The starting design is an 86-residue minibinder against a DUF1850 domain-containing protein from Halobacteriales. All structures and effects described here are computational predictions assessed at the interface, not measurements.

Target: MTHVSPRIGTERADTGERIITQPVENGTAVALEYTHSVEKSRVYDGYTVRGEKLAMTRMEFESYGWGLPADANVTREDGHLVSHPEGSFAELSVSPGEIAGHRLHVGDRTYDLVERSNGTSVRIYVERESPLDSLP

Starting design: RTLEIESLYIRKIENDDGSVTFILHARLKNGGSLMVQVGNPDEDDYSMIIRSEEELSEDDVEDIYDQVDNLLSGNYGSPDLRIIVD

Co-folded model of the target and the binder:
């Protein structure tokens, strides 16, 4: 264990309990998927792993103007409205609601954040696996 | 330092049953961003995503909740805060 890969960590904000640990690489897609409370349609909030941060890549949604600033940088791709917001963040804090039903995508894996957190707020971040974590 | 909302876009939607939904997008002074979806404020049906350049403490998150509650109550106390209402 001489090289330590990054991983997505997710923990409950109130207790610090780790509820998700998922090994990743630079370039791994990470996304929050949730339901638009009014239109009952899907929203996709996409990132990629870059070092110890999540860089925004795209948002996909089904109707213009909901959940977004009045930003002129929206295009239509494959039947979705798409924007390419910028920003690179160390942490996402998600407070899931009953209707929104936030799911976390990490590469090919999908996690139900409402179920995993029992409805509480969570913190999502990129960290490097410590060599000490490999000790029994 | 306090995480403060620097600028804000609010969309107010009147639902068919007479209730109101708020959707907020905000830029934070520290460079982060915030998206809040409030389905029914009377039932505390909030969902929120905070994107932060720094690790957030529990107190930081509560402070942002308090700022959102003030804004939804129409309490726009900062003269430098830019608010855009749809």

The binder's strand 4 pairs with a target strand, making backbone hydrogen bonds from M48, I50 and S52 to target S95, S93, E91 and A90. Between these, binder I49 rests on target L32 and Y34, while binder R51 forms a salt bridge with target D45. Each step mutates the incumbent, the best design so far. Mutations always refer to the binder.

## Step 1: I23V, I49V

Predicted affinity decreases with I23V and I49V. Both remove a methyl group: I23, on strand 2, only grazes target W66, while I49 contacts target L32 and Y34. The variant has no reliable pose, and neither mutation can be singled out.

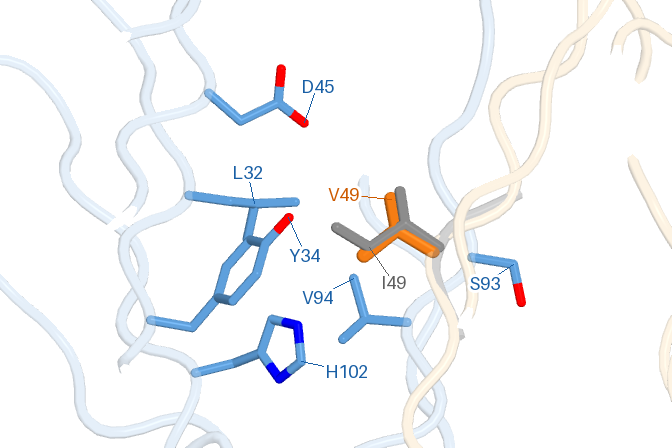
I49V near target L32 and Y34, with the old side chain gray, the new one orange and target residues blue. Each close-up shows one of several predicted models, with close polar atoms joined by dashes; the text goes by what most predictions agree on, which may be fewer bonds.

## Step 2: Y9F, R11D, Y46E

The calculation disfavors Y9F, R11D and Y46E. On strand 1, Y9 rests on target P69, but F9 and D11 find no lasting partner. Loop residue 46 stays marginal. The binder shifts, gaining hydrogen bonds elsewhere but losing the one from its Y65 to target S95.

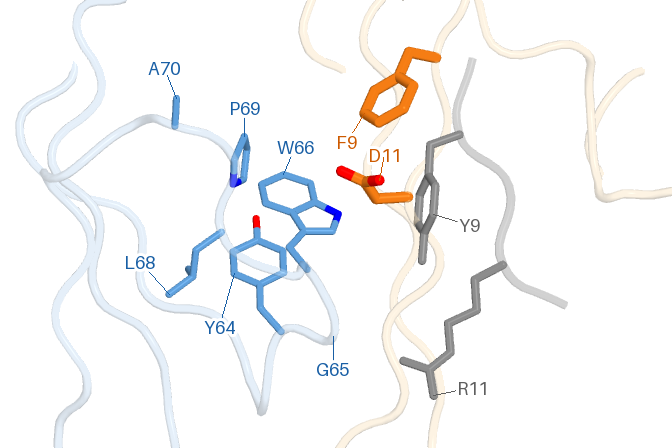
Y9F and R11D near target Y64, G65 and P69.

## Step 3: R51N, E53D

With R51N and E53D, the modelled interaction gets much weaker, and no dependable pose emerges. Besides its salt bridge, R51 hydrogen-bonds to target Y47 and lies against target M56, F89 and L92. Asparagine lacks both its charge and its reach, probably a greater loss than shortening the peripheral loop residue E53.

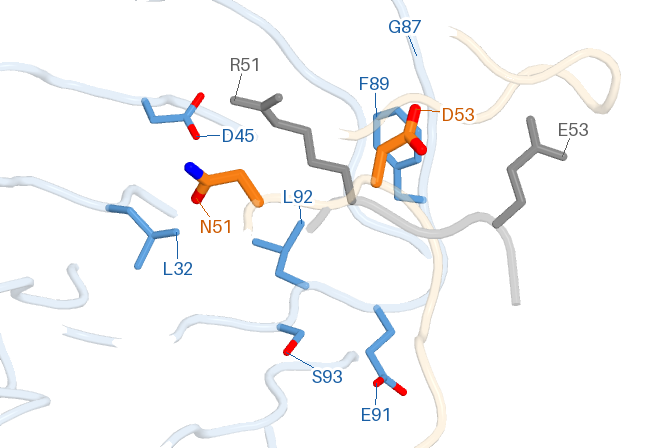
R51N and E53D laid onto the incumbent's pose, near target D45, F89 and L92.

## Step 4: I13M, Q37G, I49V

I13M, Q37G and I49V are predicted to impair binding severely. I13 has no stable contact to lose, but Q37, on strand 3, hydrogen-bonds to the backbone of target T35. Glycine removes that side chain and may loosen the strand, though the pose is too uncertain to apportion blame.

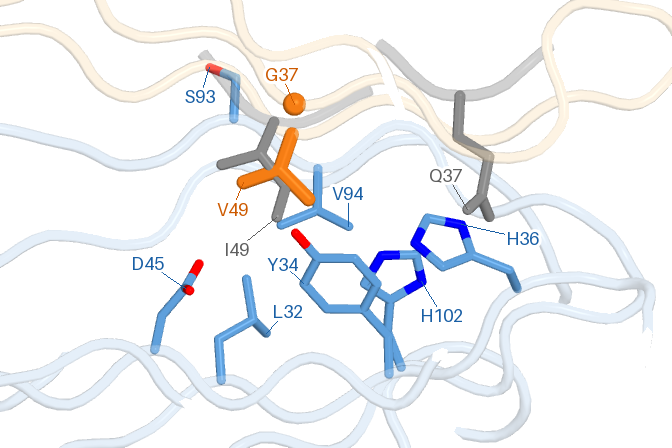
I49V and Q37G near target L32, Y34 and H36.

## Step 5: I23A, Q37M

The pair I23A and Q37M lowers predicted affinity. Methionine cannot reproduce glutamine's hydrogen bond, and alanine may leave a gap in the binder's own packing. Without a trustworthy pose, both explanations are tentative.

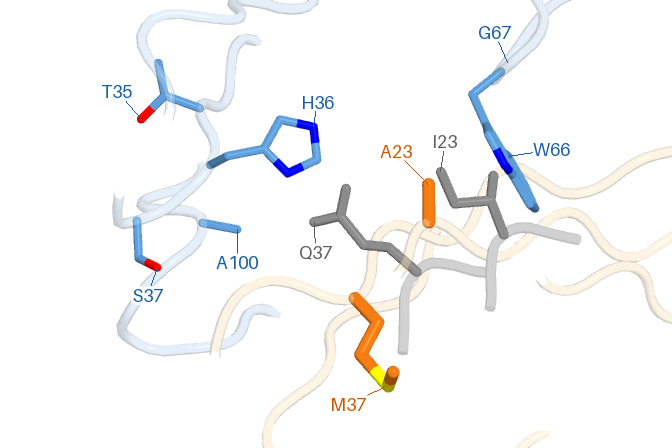
Q37M and I23A near target T35, H36 and W66.

## Step 6: I49H

I49H alone is strongly disfavored by the calculation, and the binder no longer docks convincingly. A polar, flat imidazole presumably fits poorly against target L32 and Y34, where isoleucine offers a branched hydrocarbon surface.

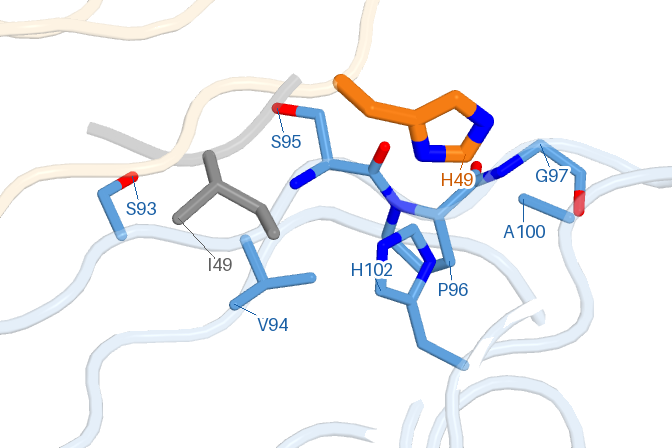
I49H laid onto the incumbent's pose, near target S93, V94 and H102.

## Step 7: P41H

P41H is predicted to improve binding and becomes the incumbent. Neither residue at this loop position holds a steady target contact, so the effect seems indirect, perhaps from freeing the backbone of proline's ring. The pose shifts: binder T21 and Q37 gain hydrogen bonds to target H36 and Y34, and binder I13 meets target G67. Binder E55 loses its salt bridge to target R123, and binder Y65 its hydrogen bond to target S95.

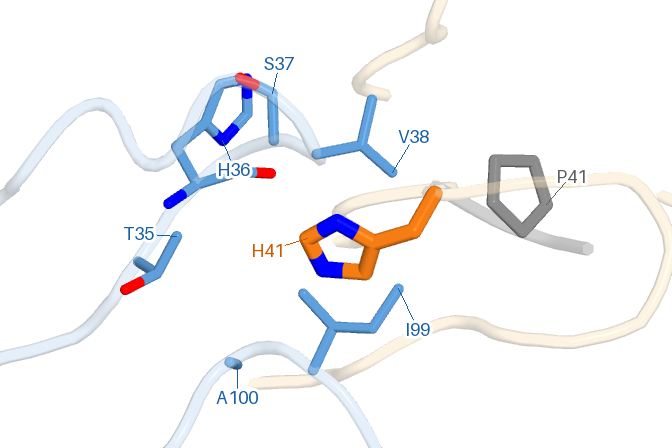
P41H near target H36, S37 and I99, with the old binder laid onto the new pose.

## Step 8: I49Q, R51D

Predicted affinity falls sharply with I49Q and R51D. No credible pose results, but the chemistry suggests two problems: glutamine brings a polar amide to a hydrophobic patch, and aspartate puts a negative charge where arginine paired with target D45.

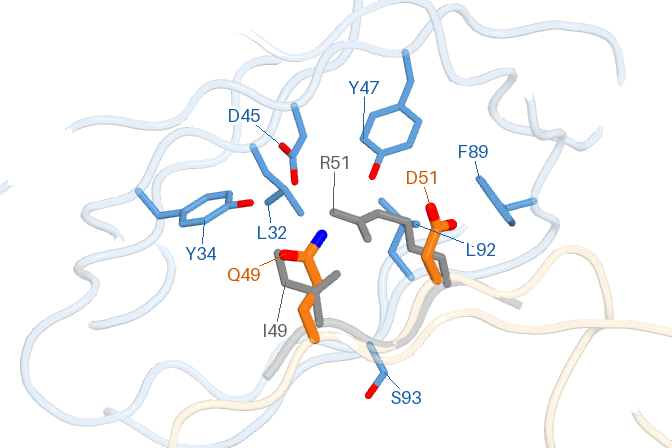
R51D and I49Q laid onto the incumbent's pose, near target L32, Y34 and D45.

## Step 9: M48V, E55P, D86N

The modelled interaction gets stronger with M48V, E55P and D86N, and all three are kept. Valine, well suited to strands, preserves the backbone bond to target S95 and adds packing there. P55 settles against target A90 and removes a negative charge near target E91, while position 86 stays off the interface. Binder E54 also gains a salt bridge to target K53, though binder T21 loses its hydrogen bond. The credit cannot be divided.

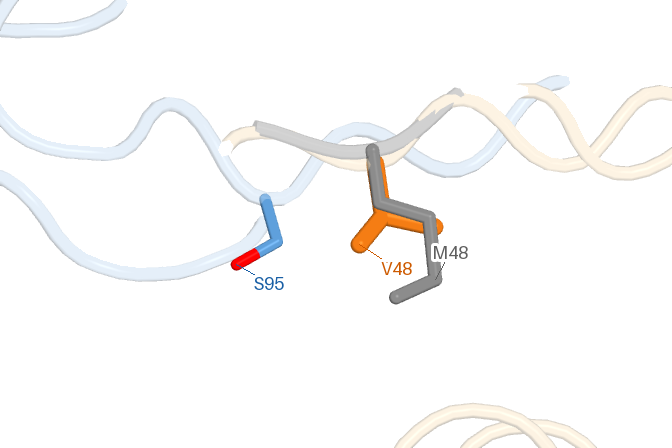
M48V beside target S95.

## Step 10: N15M, D16Q, Y46M

The calculation favors N15M, D16Q and Y46M, which carry forward. Previously, N15 at the end of strand 1 touched target V38 and W66, and loop residue D16 touched target W66. Now M15 lies against target H36, S41, F61 and E62, while Q16 pairs its backbone with target E62 and hydrogen-bonds to the backbone of target G79. M46 remains marginal.

Methionine's flexible, nonpolar chain and the removal of an acid near target E62 plausibly help establish this second anchor.

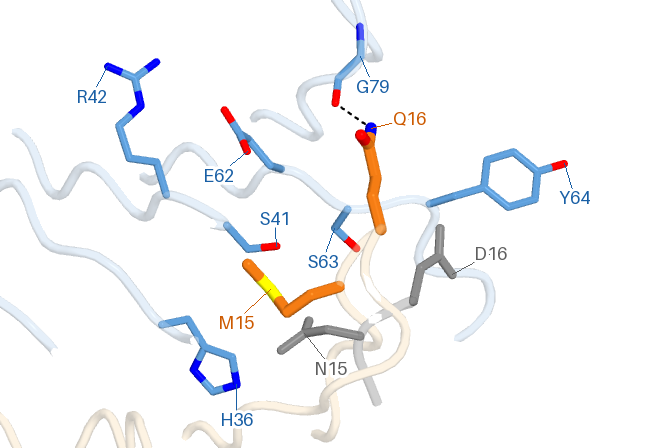
N15M and D16Q near target H36, S41 and E62, with the old binder laid onto the new pose.

## Step 11: M15Q, I50F, S52Y

Combining M15Q, I50F and S52Y greatly reduces predicted affinity and leaves the pose unresolved. Glutamine makes the contact with target F61 more polar. The two aromatic rings may crowd the strand pairing, and tyrosine replaces a serine that hydrogen-bonds to the backbone of target E91.

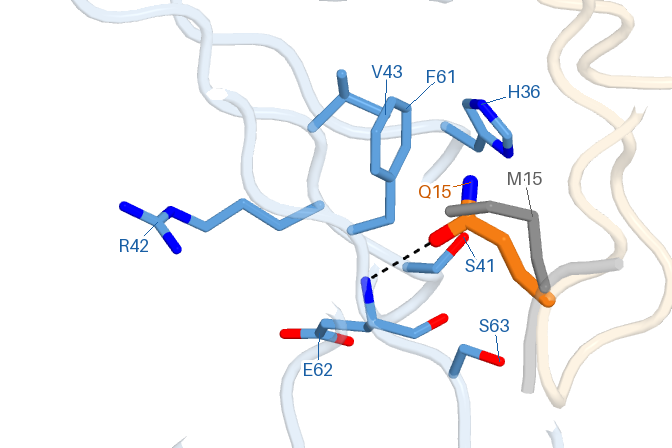
M15Q near target H36, S41 and F61.

## Step 12: I13K, Q16N, L56K

I13K, Q16N and L56K make the modelled interaction far weaker. I13 contacts target F61 and L68, whereas K13 reaches target L81 instead, bringing a charge to a hydrophobic area. The shorter N16 keeps the backbone pairing but loses the bond to target G79. Loop position 56 hardly engages either way. Lost hydrophobic packing is a plausible cause, but is not isolated.

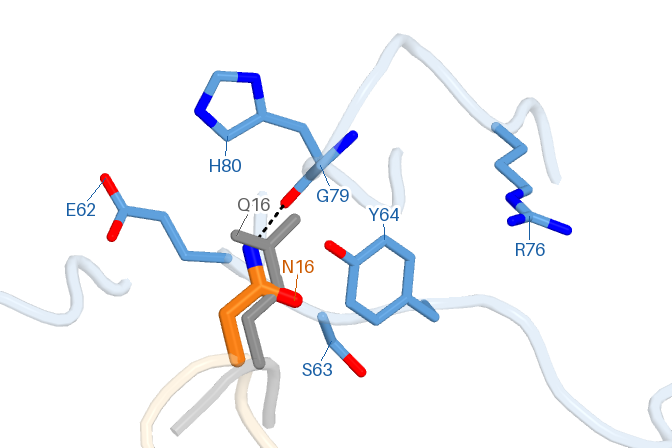
Q16N near target E62, S63, Y64 and G79.

## Step 13: Q16K, L71I

Predicted affinity increases with Q16K and L71I, giving a new incumbent. K16 retains the backbone pairing and stretches along target E62, S63, Y64 and G79, without glutamine's hydrogen bond to the last. Its length may matter more than its charge, since no salt bridge appears. Position 71, in helix 1, stays off the interface. Binder R11 loses a salt bridge to target D71, so the contacts explain the gain only partly.

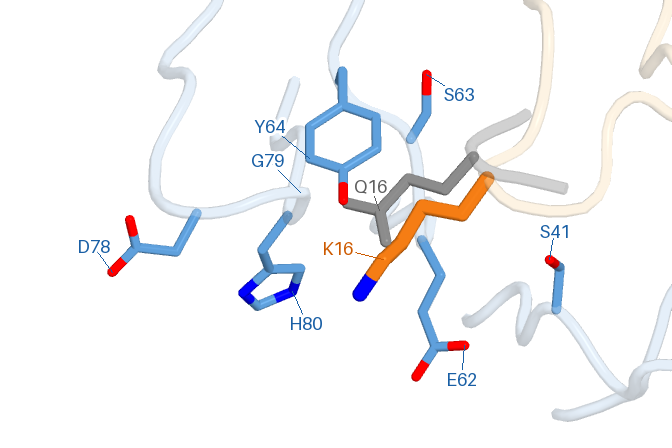
Q16K near target E62, Y64 and G79.

## Step 14: E14P, M35F, E58K

E14P, M35F and E58K leave predicted affinity about level, so the incumbent stays. P14 keeps the backbone hydrogen bond to target S63. On strand 3, M35 touches target M56, M59, P85 and F89, while the stiffer F35 meets only the last. Helix residue 58 moves from target A13 to target D14, and binder R51 loses its bond to target Y47. These changes may be minor or may offset one another.

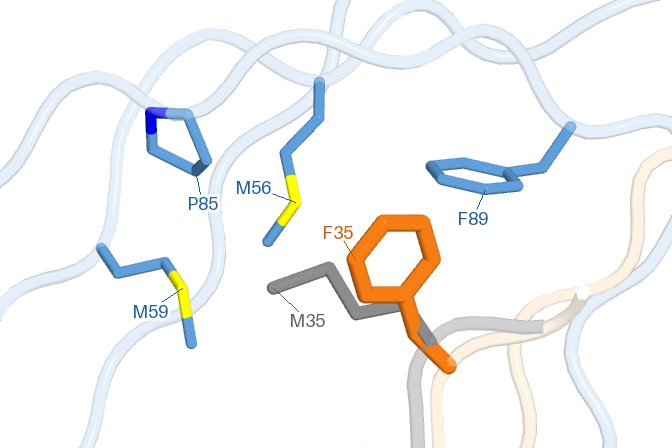
M35F near target M56, M59, P85 and F89.

## Step 15: K16L, D17S, I49V

The calculation is essentially indifferent to K16L, D17S and I49V, and none is kept. L16 makes the same contacts as lysine, suggesting that charge is dispensable there. Loop residue S17 keeps aspartate's hydrogen bonds to target S41 but not to target S37. V49 holds target L32 and loses target Y34. Valine is thus tolerated here, perhaps helped by the second anchor or by new contacts from binder N40 and E43.

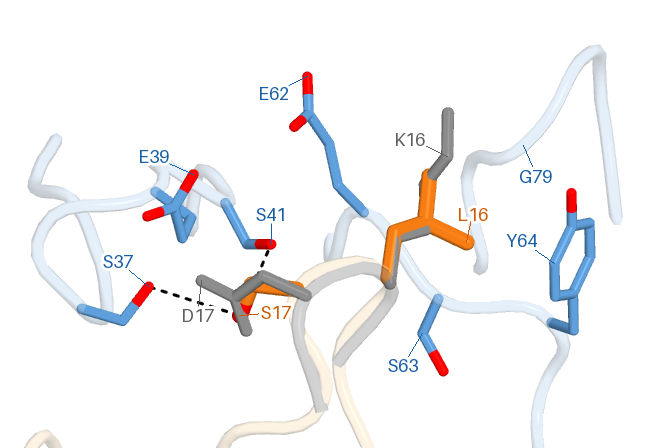
K16L and D17S near target S37, S41, E62 and Y64.

## Step 16: R11D, V61L, D69R

R11D, V61L and D69R are predicted to impair binding. D11 gives up arginine's contact with target L68. In helix 1, residue 61 trades target S93 for target R123, while residue 69 stays unengaged. The pose shifts, pulling binder I13 off target F61 and L81 and bringing binder E14 near the like-charged target E39. A disturbed strand 1 probably contributes.

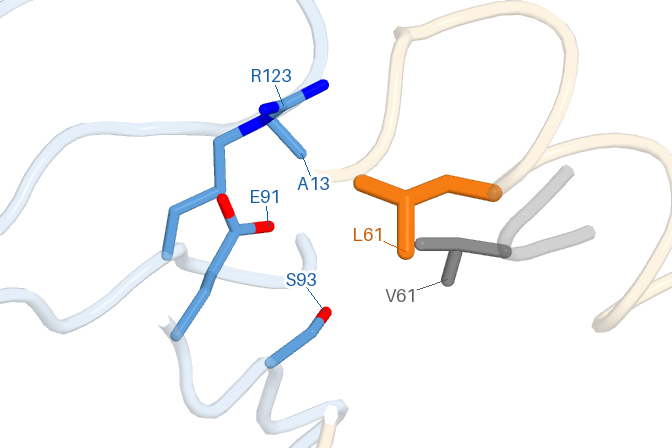
V61L near target S93 and R123.

## Step 17: Q37R, E53D

The modelled interaction weakens with Q37R and E53D. Q37 hydrogen-bonds to target Y34 and D45; arginine keeps the first bond, turns the second into a salt bridge and touches target F61. However, D53 loses the backbone bond to target K53, and binder R11, I13 and K16 each shed a contact. An added salt bridge does not guarantee a better interface.

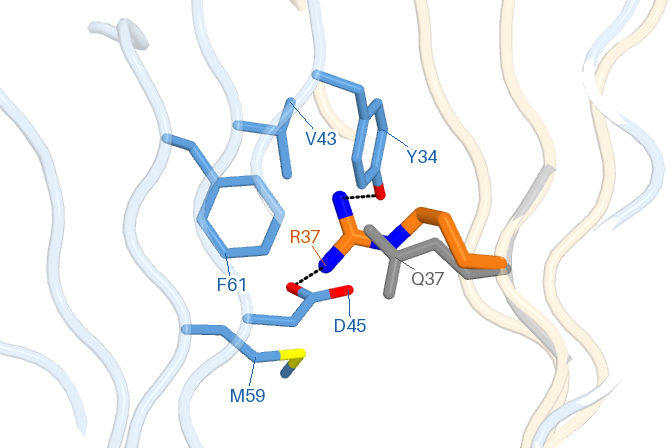
Q37R near target Y34, D45 and F61.

## What this target wants

The best design comes from step 13 and carries N15M, D16K, P41H, Y46M, M48V, E55P, L71I and D86N. Its interface is confidently modelled, and its predicted affinity is far above the start.

Final design: RTLEIESLYIRKIEMKDGSVTFILHARLKNGGSLMVQVGNHDEDDMSVIIRSEEPLSEDDVEDIYDQVDNILSGNYGSPDLRIIVN

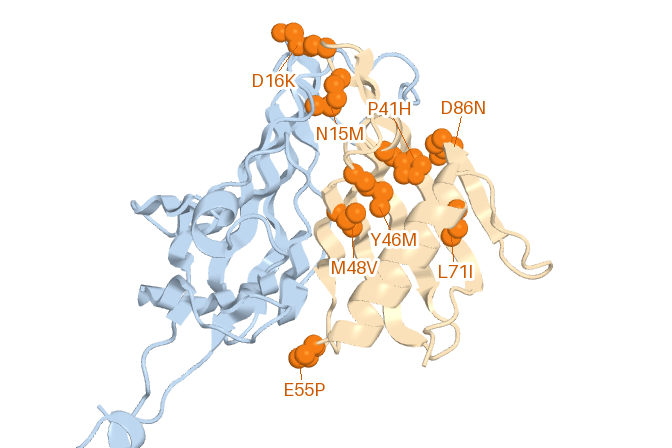
The final complex, with the target pale blue, the binder pale orange and side chains that differ from the start as orange spheres.

The predictions favor two anchors. One is binder strand 4, paired with the target between A90 and S95. It does best with a branched hydrophobic residue at 49 against target L32 and Y34, and arginine at 51 reaching target D45 and Y47. Binder Q37 supports it with hydrogen bonds to target Y34 and D45.

The other is the end of strand 1 and its loop. Here the favored designs place hydrophobic I13 and M15 on target F61, lysine or leucine at 16 with its backbone paired to target E62, and a hydrogen-bonding residue at 17 beside target S41. Away from these anchors, histidine is preferred to proline at binder position 41.

The calculation argues most directly against histidine at 49. Combined mutations also warn, less conclusively, against polar residues at 13, 15 and 49, aromatic rings at 50 and 52, aspartate at 11, and replacing binder Q37 or R51.